# Mutating an antibody Fv against an ArsR family regulator

The target was an ArsR family transcriptional regulator from Sphingomonadales, possibly a single domain of it. Its site combined hydrophobic helix surfaces with nearby charged side chains.

Target sequence: MASSAKTIRAKVLAVVASSGEAGVIGDDVANALDLHVTQVRSRLSELVAGKKVADSKKRRKGASGRSGCVWVLPEFAPADNDNDTQDGAA

Starting Fv: VH: QVQLVQSGAEVVKPGASVKVSCKASGYDIELFSMHWVRQAPGQGLEWIGSILPLVDSTNYAQKFQGRATLTVDTSISTAYMELSRLRSDDTAVYYCTRPDFTKSGKRAVWGKGTTVTVSS VL: DIVMTQTPLSLSVTPGQPASISCKSSQSLVDIFGDNYLSWYLQKPGQSPQSLIYKGSNRVSGVPDRFSGSGSGTDFTLKISRVEAEDVGVYYCGQTVGFTLTFGSGTKVEIK

Predicted structure:
């Protein structure tokens, strides 16, 4: 397979999309794609900057025991506007 | 403000196809799934399918697999539902909706509906 | 496909009295974080559906507090503490797991 950043980014996005509202952490994506987690983090960072992946504001422990951000598609993420919701406001 | 504006009523003959449009404003149609729901006269709500342009994903209820086609033209912020080989029991109001999957509830929106009448 | 079973099919209520609607799903709708992907909708006569409750128990902004949702997993309830004339219509539950949206058969609420 051609292993460009664009190709890997598309695969990362597909894994996030398939996770639905439950979402995935970086370790899950790395395992699903048989990639090192550092490659996955780079692609997730790019997808977040492009607003194609969002932080669910939830955390989950990975296989390493470390807490990771649960990534989701934008439609499953909390609203960014304080008028809608915010942690501790509701 | 987020709005979904649907195309006007259609009267079509059995065996034909119909294509209903749904123009979204106030948000990026590429990033959120669009769902289609219909309601026959005197009946309940029936989900047809969904489309998420971001990942070219479509899902169809089993009943509509092979007859319904969902598309989105992101350049004009418009979703389409096409239903082929129409029968009289396809007479219904067809809605587009962007459900809210977040806790805020403020992002849910429904179109006003498009009446499709299948008449010989 | 997830099947949503809604009871009763119709409900005739004296104004000011409570109403209760049950919705059962063929599969659990709760995720590992405890969120239930079940919504309630009201369709008033001649109108498109409107959202009332999301994630099992959360009122949509602007919905009166006489509406409450409860339940988890497979069993959900919508309660109206005091039914008013404006509450007349058909109530639907709908599951929102993944990219699907499956509705119950509806409960018609009338004033007697």
């Amino acid at each position: 397979m051609a292993s460009s950043a664009k190709t890997i980014r598309a695969k990362v996005l597909a894994v996030v999309a398939s996770s639905g509202e439950a979402g995935v952490i970086g370790d899950d994506v790395a395992n699903a794609l048989d990639l090192h987690v550092t490659q996955v983090r780079s692609r997730l960072s790019e997808l977040v900057a492009g607003k194609k992946v969002a932080d669910s504001k939830k955390r989950r422990k990975g296989a390493s025991g470390r807490s990771g951000c649960v990534w989701v598609l934008p439609e499953f993420a909390p609203a960014d506007n304080d008028n809608d919701t915010q942690d501790g406001a509701a | 403000q987020v709005q979904l504006v649907q195309s006007g009523a259609e009267v079509v003959k059995p065996g034909a196809s119909v294509k209903v449009s749904c123009k979204a404003s106030g948000y990026d149609i590429e990033l959120f799934s669009m769902h289609w729901v219909r309601q026959a006269p005197g009946q309940g709500l029936e989900w047809i399918g969904s489309i998420l342009p971001l990942v070219d994903s479509t899902n169809y209820a089993q009943k509509f697999q092979g007859r319904a086609t969902l598309t989105v033209d992101t350049s004009i912020s418009t979703a389409y539902m096409e239903l082929s080989r129409l029968r009289s029991d396809d007479t219904a109001v067809y809605y587009c909706t962007r459900p809210d999957f977040t806790k805020s509830g403020k992002r849910a929106v429904w179109g006003k509906g498009t009446t499709v009448t299948v008449s010989s | 496909d997830i099947v949503m079973t809604q009871t009763p099919l119709s409900l005739s209520v004296t104004p000011g009295q409570p109403a209760s609607i049950s919705c059962k799903s063929s599969q659990s709708l709760v995720d590992i974080f405890g969120d239930n992907y079940l919504s309630w909708y009201l369709q008033k006569p001649g109108q498109s559906p409107q959202s009332l409750i999301y994630k099992g128990s959360n009122r949509v902004s602007g919905v009166p507090d006489r509406f409450s949702g409860s339940g988890s997993g497979t069993d959900f309830t919508l309660k109206i503490s005091r039914v008013e004339a404006e509450d007349v219509g058909v109530y639907y539950c709908g599951q929102t797991v993944g990219f699907t949206l499956t509705f119950g058969s509806g409960t018609k609420v009338e004033i007697k």

All structures and binding effects described here, however plausible, were computed rather than measured. Numbering is sequential along each chain and follows no antibody scheme. Binder residues are marked VH or VL, and unmarked numbered residues are the target's.

Initially, VH lay against L13, A17, K52 and P74 to F76, while VL met E21, K58, L73 and F76. Each variant was built on and compared with the reference, the best design so far.

## 1. VH L31→K / F101→P / S104→G

VH L31 grazed K51, P74 and E75, VH F101 rested on E75 and F76, and VH S104 had no lasting contact. Predicted binding was greatly diminished by these mutations. No reliable pose emerged. Replacing a ring with backbone-restricting proline may have disrupted CDR-H3, but no mutation was isolated.

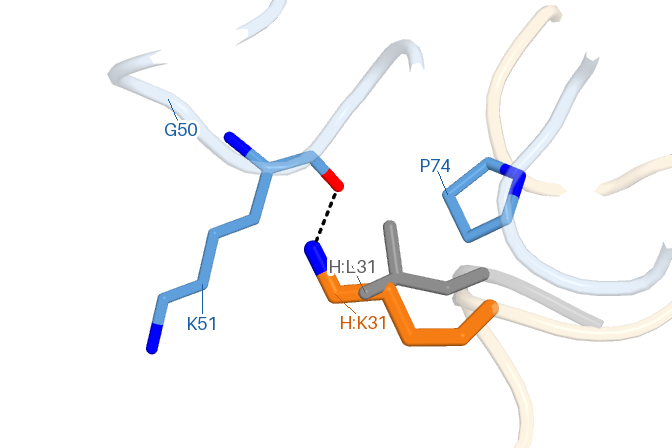
VH L31→K, with the old side chain gray, the new one orange, and target G50, K51 and P74 blue. The close-ups each come from a single predicted structure, whose polar contacts are dashed; only those that persist from model to model count as bonds in the text.

## 2. VL F99→Y

VL F99, in CDR-L3, lay against L73 and F76. Under this mutation, predicted affinity went up, and the variant became the reference. Tyrosine kept the F76 contact, met G20 and hydrogen-bonded to the A17 backbone, while VH L54 reached L73. The hydroxyl probably added an anchor without sacrificing aromatic packing.

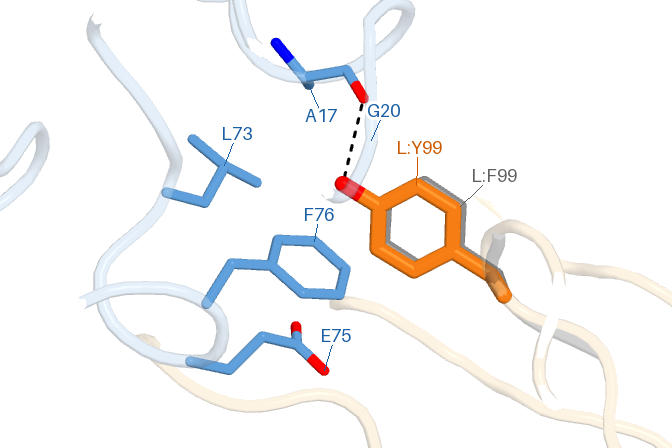
VL F99→Y beside target A17, G20, L73, E75 and F76.

## 3. VH L31→F / VH F32→K / VL Y99→F

VH L31 brushed the site's edge, VH F32 contacted E75, and VL Y99 engaged A17, G20 and F76. Together, the mutations badly hurt modelled binding, leaving no trustworthy pose. Removing the tyrosine hydroxyl likely contributed, though the CDR-H1 changes could have added to the loss.

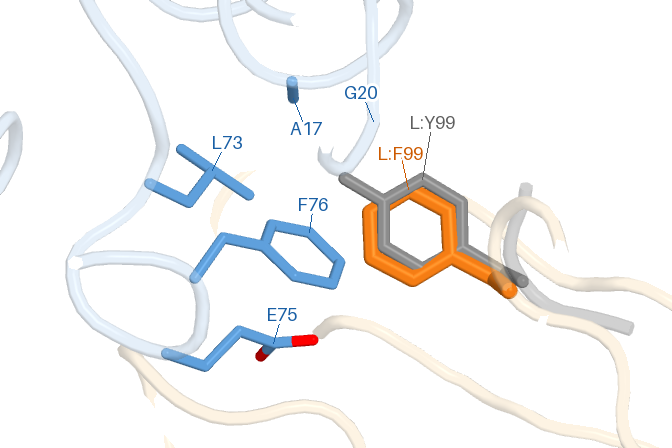
VL Y99→F beside target A17, G20, L73, E75 and F76.

## 4. VH L31→Y / V55→I

VH L31 skimmed K51, K52, P74 and E75, and VH V55 covered L13 and A17. This variant was dropped, being predicted to bind worse. Tyrosine met K51 and isoleucine kept valine's partners, but VH L54 lost L13 and L73, and VH F101 lost E75. Extra bulk at either position may have displaced neighbouring contacts.

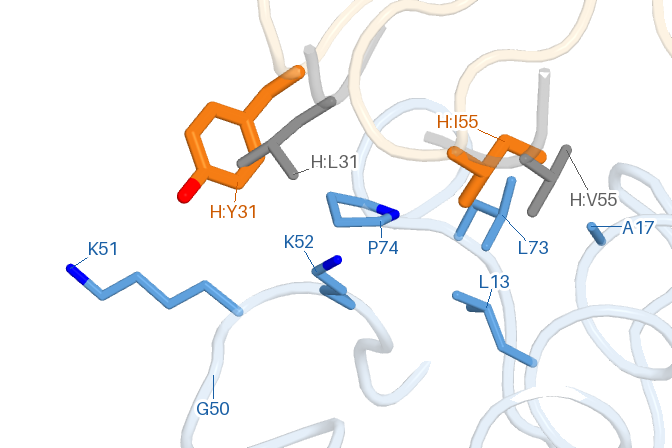
VH L31→Y / V55→I near target L13, A17, K51 and L73.

## 5. VH F101→K / VL F33→N

VH F101 leaned on E75 and F76, and VL F33 on K58. With both mutations, the computed interaction was favoured, and they entered the reference. The pose shifted: asparagine hydrogen-bonded to R60 and the A22 backbone, while lysine made only glancing contacts. VL D31 and VL Y37 also engaged A22, and VL I32 met R60. This CDR-L1 network offered a plausible explanation, though neither mutation was tried alone.

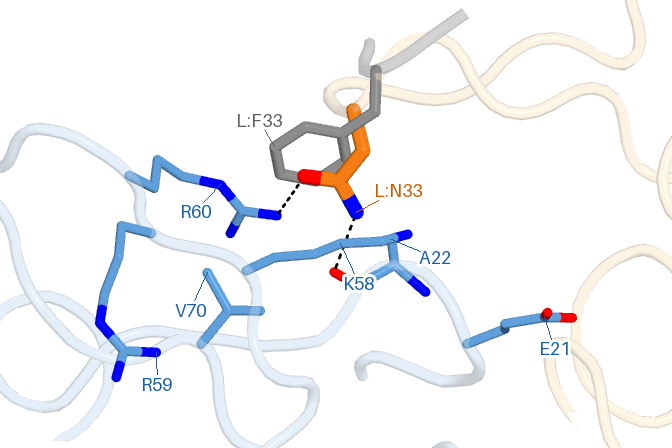
VL F33→N near target A22, K58 and R60.

## 6. VH S33→A

VH S33, in CDR-H1, hydrogen-bonded to E75 through both backbone and side chain. In the presence of alanine, modelled binding appeared diminished. The pose moved and only the backbone bond remained, suggesting that the hydroxyl helped hold the target's carboxylate.

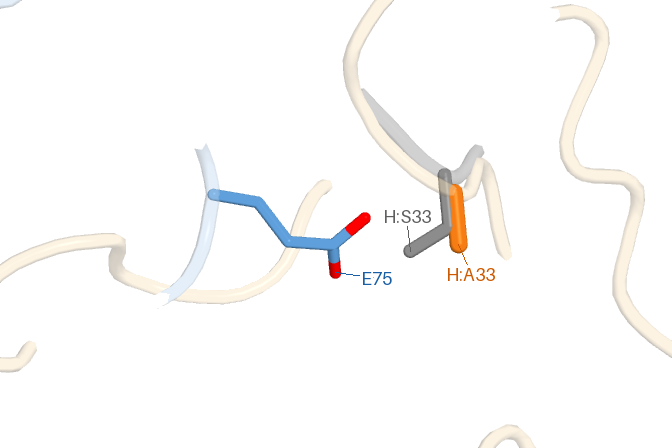
VH S33→A beside target E75.

## 7. VH S33→G

Here the same E75-binding serine was replaced with glycine. Predicted binding was sharply diminished. Again the pose shifted and the backbone bond survived. Beyond losing the hydroxyl, glycine may have loosened the loop, which would explain its faring worse than alanine.

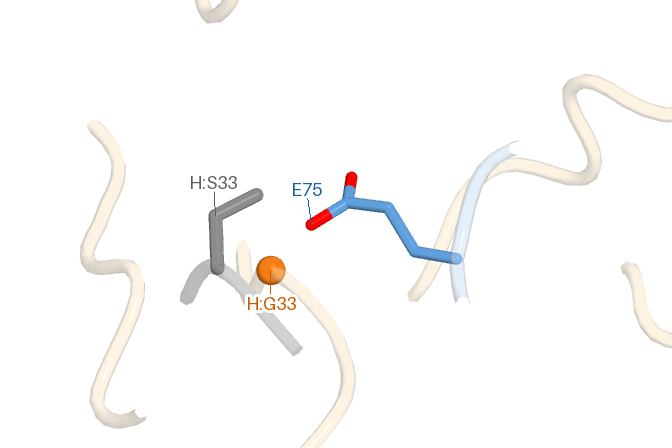
VH S33→G beside target E75.

## 8. VH V55→D

VH V55, in CDR-H2, sat on the helix bearing L13 and A17. Under this mutation, computed affinity went down steeply. Aspartate found no stable partner, probably because a charge suited this hydrophobic patch poorly. The shifted pose gained a salt bridge from VH E30 to K52 but lost one from VL K55 to E21.

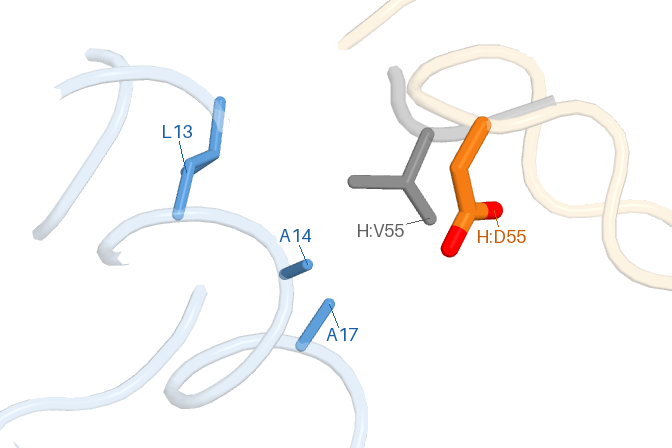
VH V55→D near target L13, A14 and A17.

## 9. VH D100→R

VH D100, in CDR-H3, made no persistent target contact. Arginine helped predicted binding and was carried forward. It formed a salt bridge with D87 in a shifted pose, where VH Y27 also met D87, VH K103 met D80, and VH K106 paired with E21. Reversing the charge likely suited the target's acidic tail.

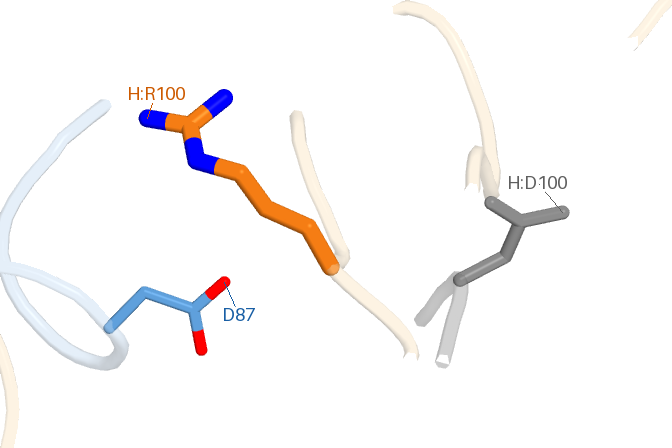
VH D100→R beside target D87.

## 10. VL Y99→Q

VL Y99 bonded to the A17 backbone and nestled among A17, G20, E75 and F76. The glutamine variant was set aside, with weaker expected binding. It only brushed A17 and L73, and some VH contacts with D87 and L73 vanished. A flexible polar side chain apparently could not replace the ring.

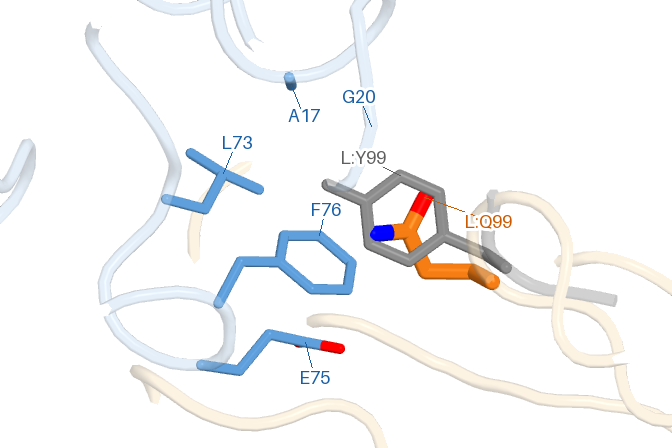
VL Y99→Q beside target A17, G20, L73, E75 and F76.

## 11. VH P53→A

VH P53, in CDR-H2, had no consistent target partner. With alanine, the modelled interaction was essentially unaffected, so the reference stood. Alanine also stayed off the target, which probably explained the tolerance, although VH L52 lost contact with L73.

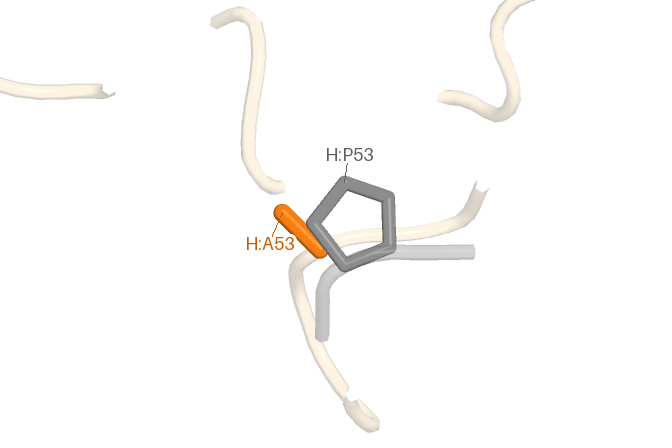
VH P53→A, with no target residue close enough to draw.

## 12. VH L54→Y / VL D31→L / VL Y37→K

VH L54 touched L13, K52 and L73, and VL D31 touched A22. VL Y37 lay on E21 and bonded to the A22 backbone. With these mutations present, predicted binding appeared severely diminished. No dependable pose remained to show why, though established contacts on both chains had been altered at once.

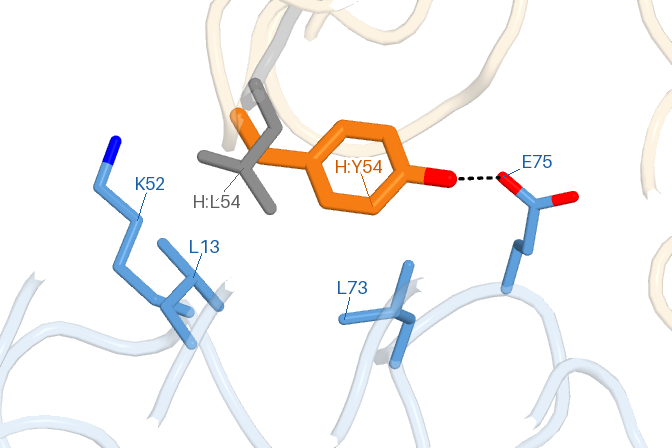
VH L54→Y near target L13, K52, L73 and E75.

## 13. VH F32→N / T102→H / K103→H

VH F32 contacted P74, E75 and D87, VH T102 grazed A79 and D82, and VH K103 rested on D80. Computed binding was diminished by the combination. In a shifted pose, both histidines lay against E21 and bonded to it through their backbones, while asparagine kept only E75. Losing the ring's packing and the VH K106 salt bridge to E21 may have outweighed those gains.

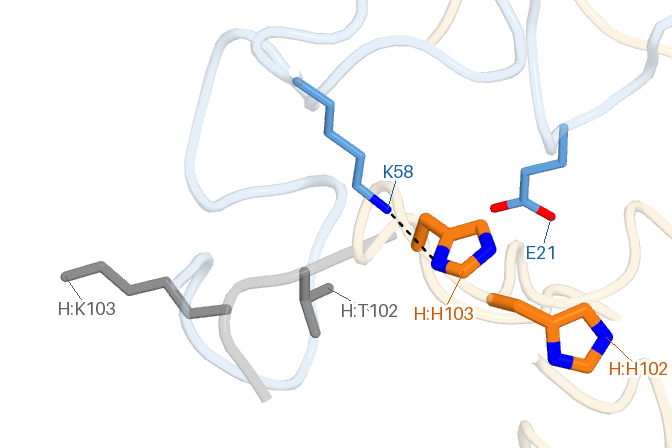
VH T102→H / K103→H near target E21 and K58, with the old binder laid onto the new pose.

## 14. VH L31→Y

VH L31 lightly touched K51, K52 and E75. Under tyrosine alone, predicted affinity went down. The ring reached K51 and P74, but the pose moved, separating VH L54 from L13, and VH Y27 and VH F32 from D87. As in variant 4, bulk here seemed to cost contacts elsewhere.

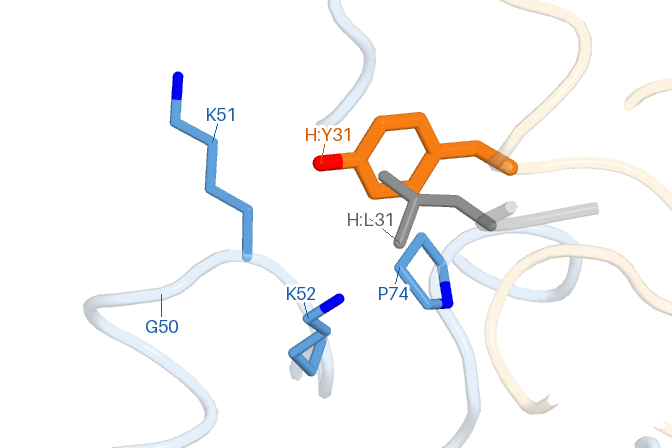
VH L31→Y near target G50, K51, K52 and P74.

## 15. VH P99→R / VH K101→Y / VL N33→Q

VH P99 contacted E75, VH K101 now rested on A77, and VL N33 bonded to R60 and the A22 backbone. The mutations helped modelled binding, and all joined the reference. Tyrosine hydrogen-bonded to E21 and packed against E21, F76 and P78. Glutamine kept the R60 bond and met K58, while arginine merely grazed E75. The new packing may have outweighed contacts lost at D87 and L73, but individual contributions stayed unresolved.

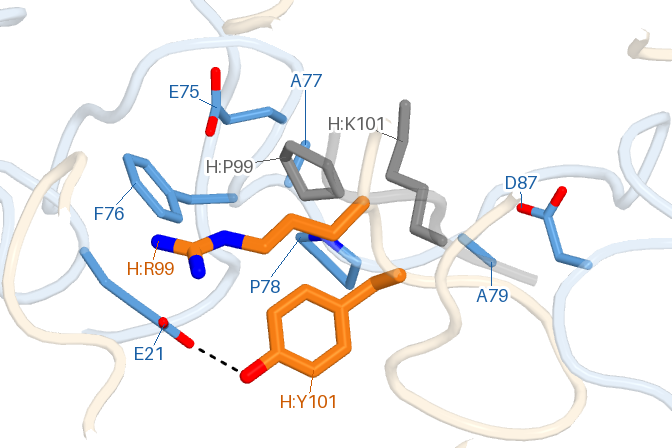
VH P99→R / K101→Y near target E21, E75, F76 and P78.

## 16. VL Q33→E

VL Q33 lay along K58 and hydrogen-bonded to R60. The glutamate variant brought no clear gain or loss in predicted binding, so glutamine stayed. Glutamate formed a salt bridge with R60, and VH gained contacts at Q86 and D87. Lost K58 packing or the cost of desolvating a charge may have offset these.

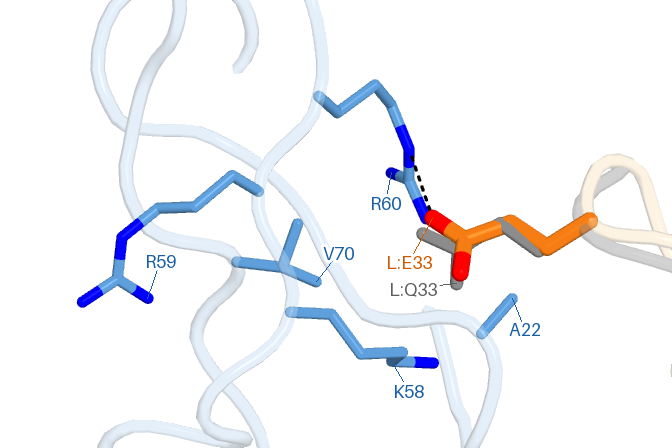
VL Q33→E near target A22, K58 and R60.

## 17. VH L31→G

VH L31 still only skirted K51, K52, P74 and E75. In the presence of glycine, computed binding appeared diminished. Faint contacts with P74 and E75 persisted, and VH L52 regained L73. The contacts did not explain the loss, though added loop flexibility might.

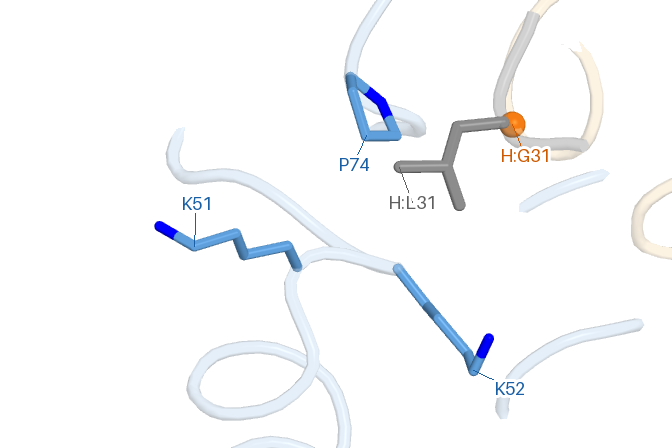
VH L31→G near target K51, K52 and P74.

## The final design and what the target favoured

Variant 15 was the best overall, with a confidently modelled interface and far better predicted binding than the start. It carried VH P99→R / D100→R / F101→Y and VL F33→Q / F99→Y.

Final Fv: VH: QVQLVQSGAEVVKPGASVKVSCKASGYDIELFSMHWVRQAPGQGLEWIGSILPLVDSTNYAQKFQGRATLTVDTSISTAYMELSRLRSDDTAVYYCTRRRYTKSGKRAVWGKGTTVTVSS VL: DIVMTQTPLSLSVTPGQPASISCKSSQSLVDIQGDNYLSWYLQKPGQSPQSLIYKGSNRVSGVPDRFSGSGSGTDFTLKISRVEAEDVGVYYCGQTVGYTLTFGSGTKVEIK

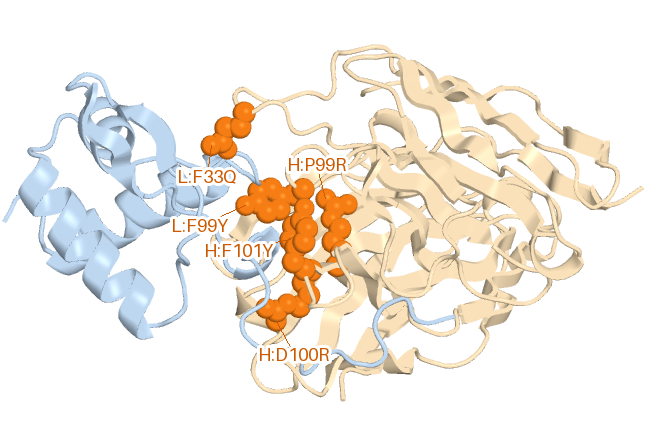
The final complex, with the target pale blue, the binder pale orange and the changed side chains as orange spheres.

The predictions favoured serine at VH 33 to hold E75, tyrosine at VL 99 to link F76 with the A17 backbone, and arginine at VH 100 facing the acidic tail, where its final partner was D84. The best design also kept aliphatic side chains at VH 54 and 55 against the L13/A17 helix, and rings at VH 32 and VL 37.

Tyrosine at VH 101, between E21 and F76, was supported only in combination. So was the move to a polar partner for R60 at VL 33, where glutamine and glutamate fared similarly.

The predictions disfavoured a negative charge at VH 55, tyrosine or glycine in place of VH L31, and removal of either the VH S33 hydroxyl or the VL Y99 ring.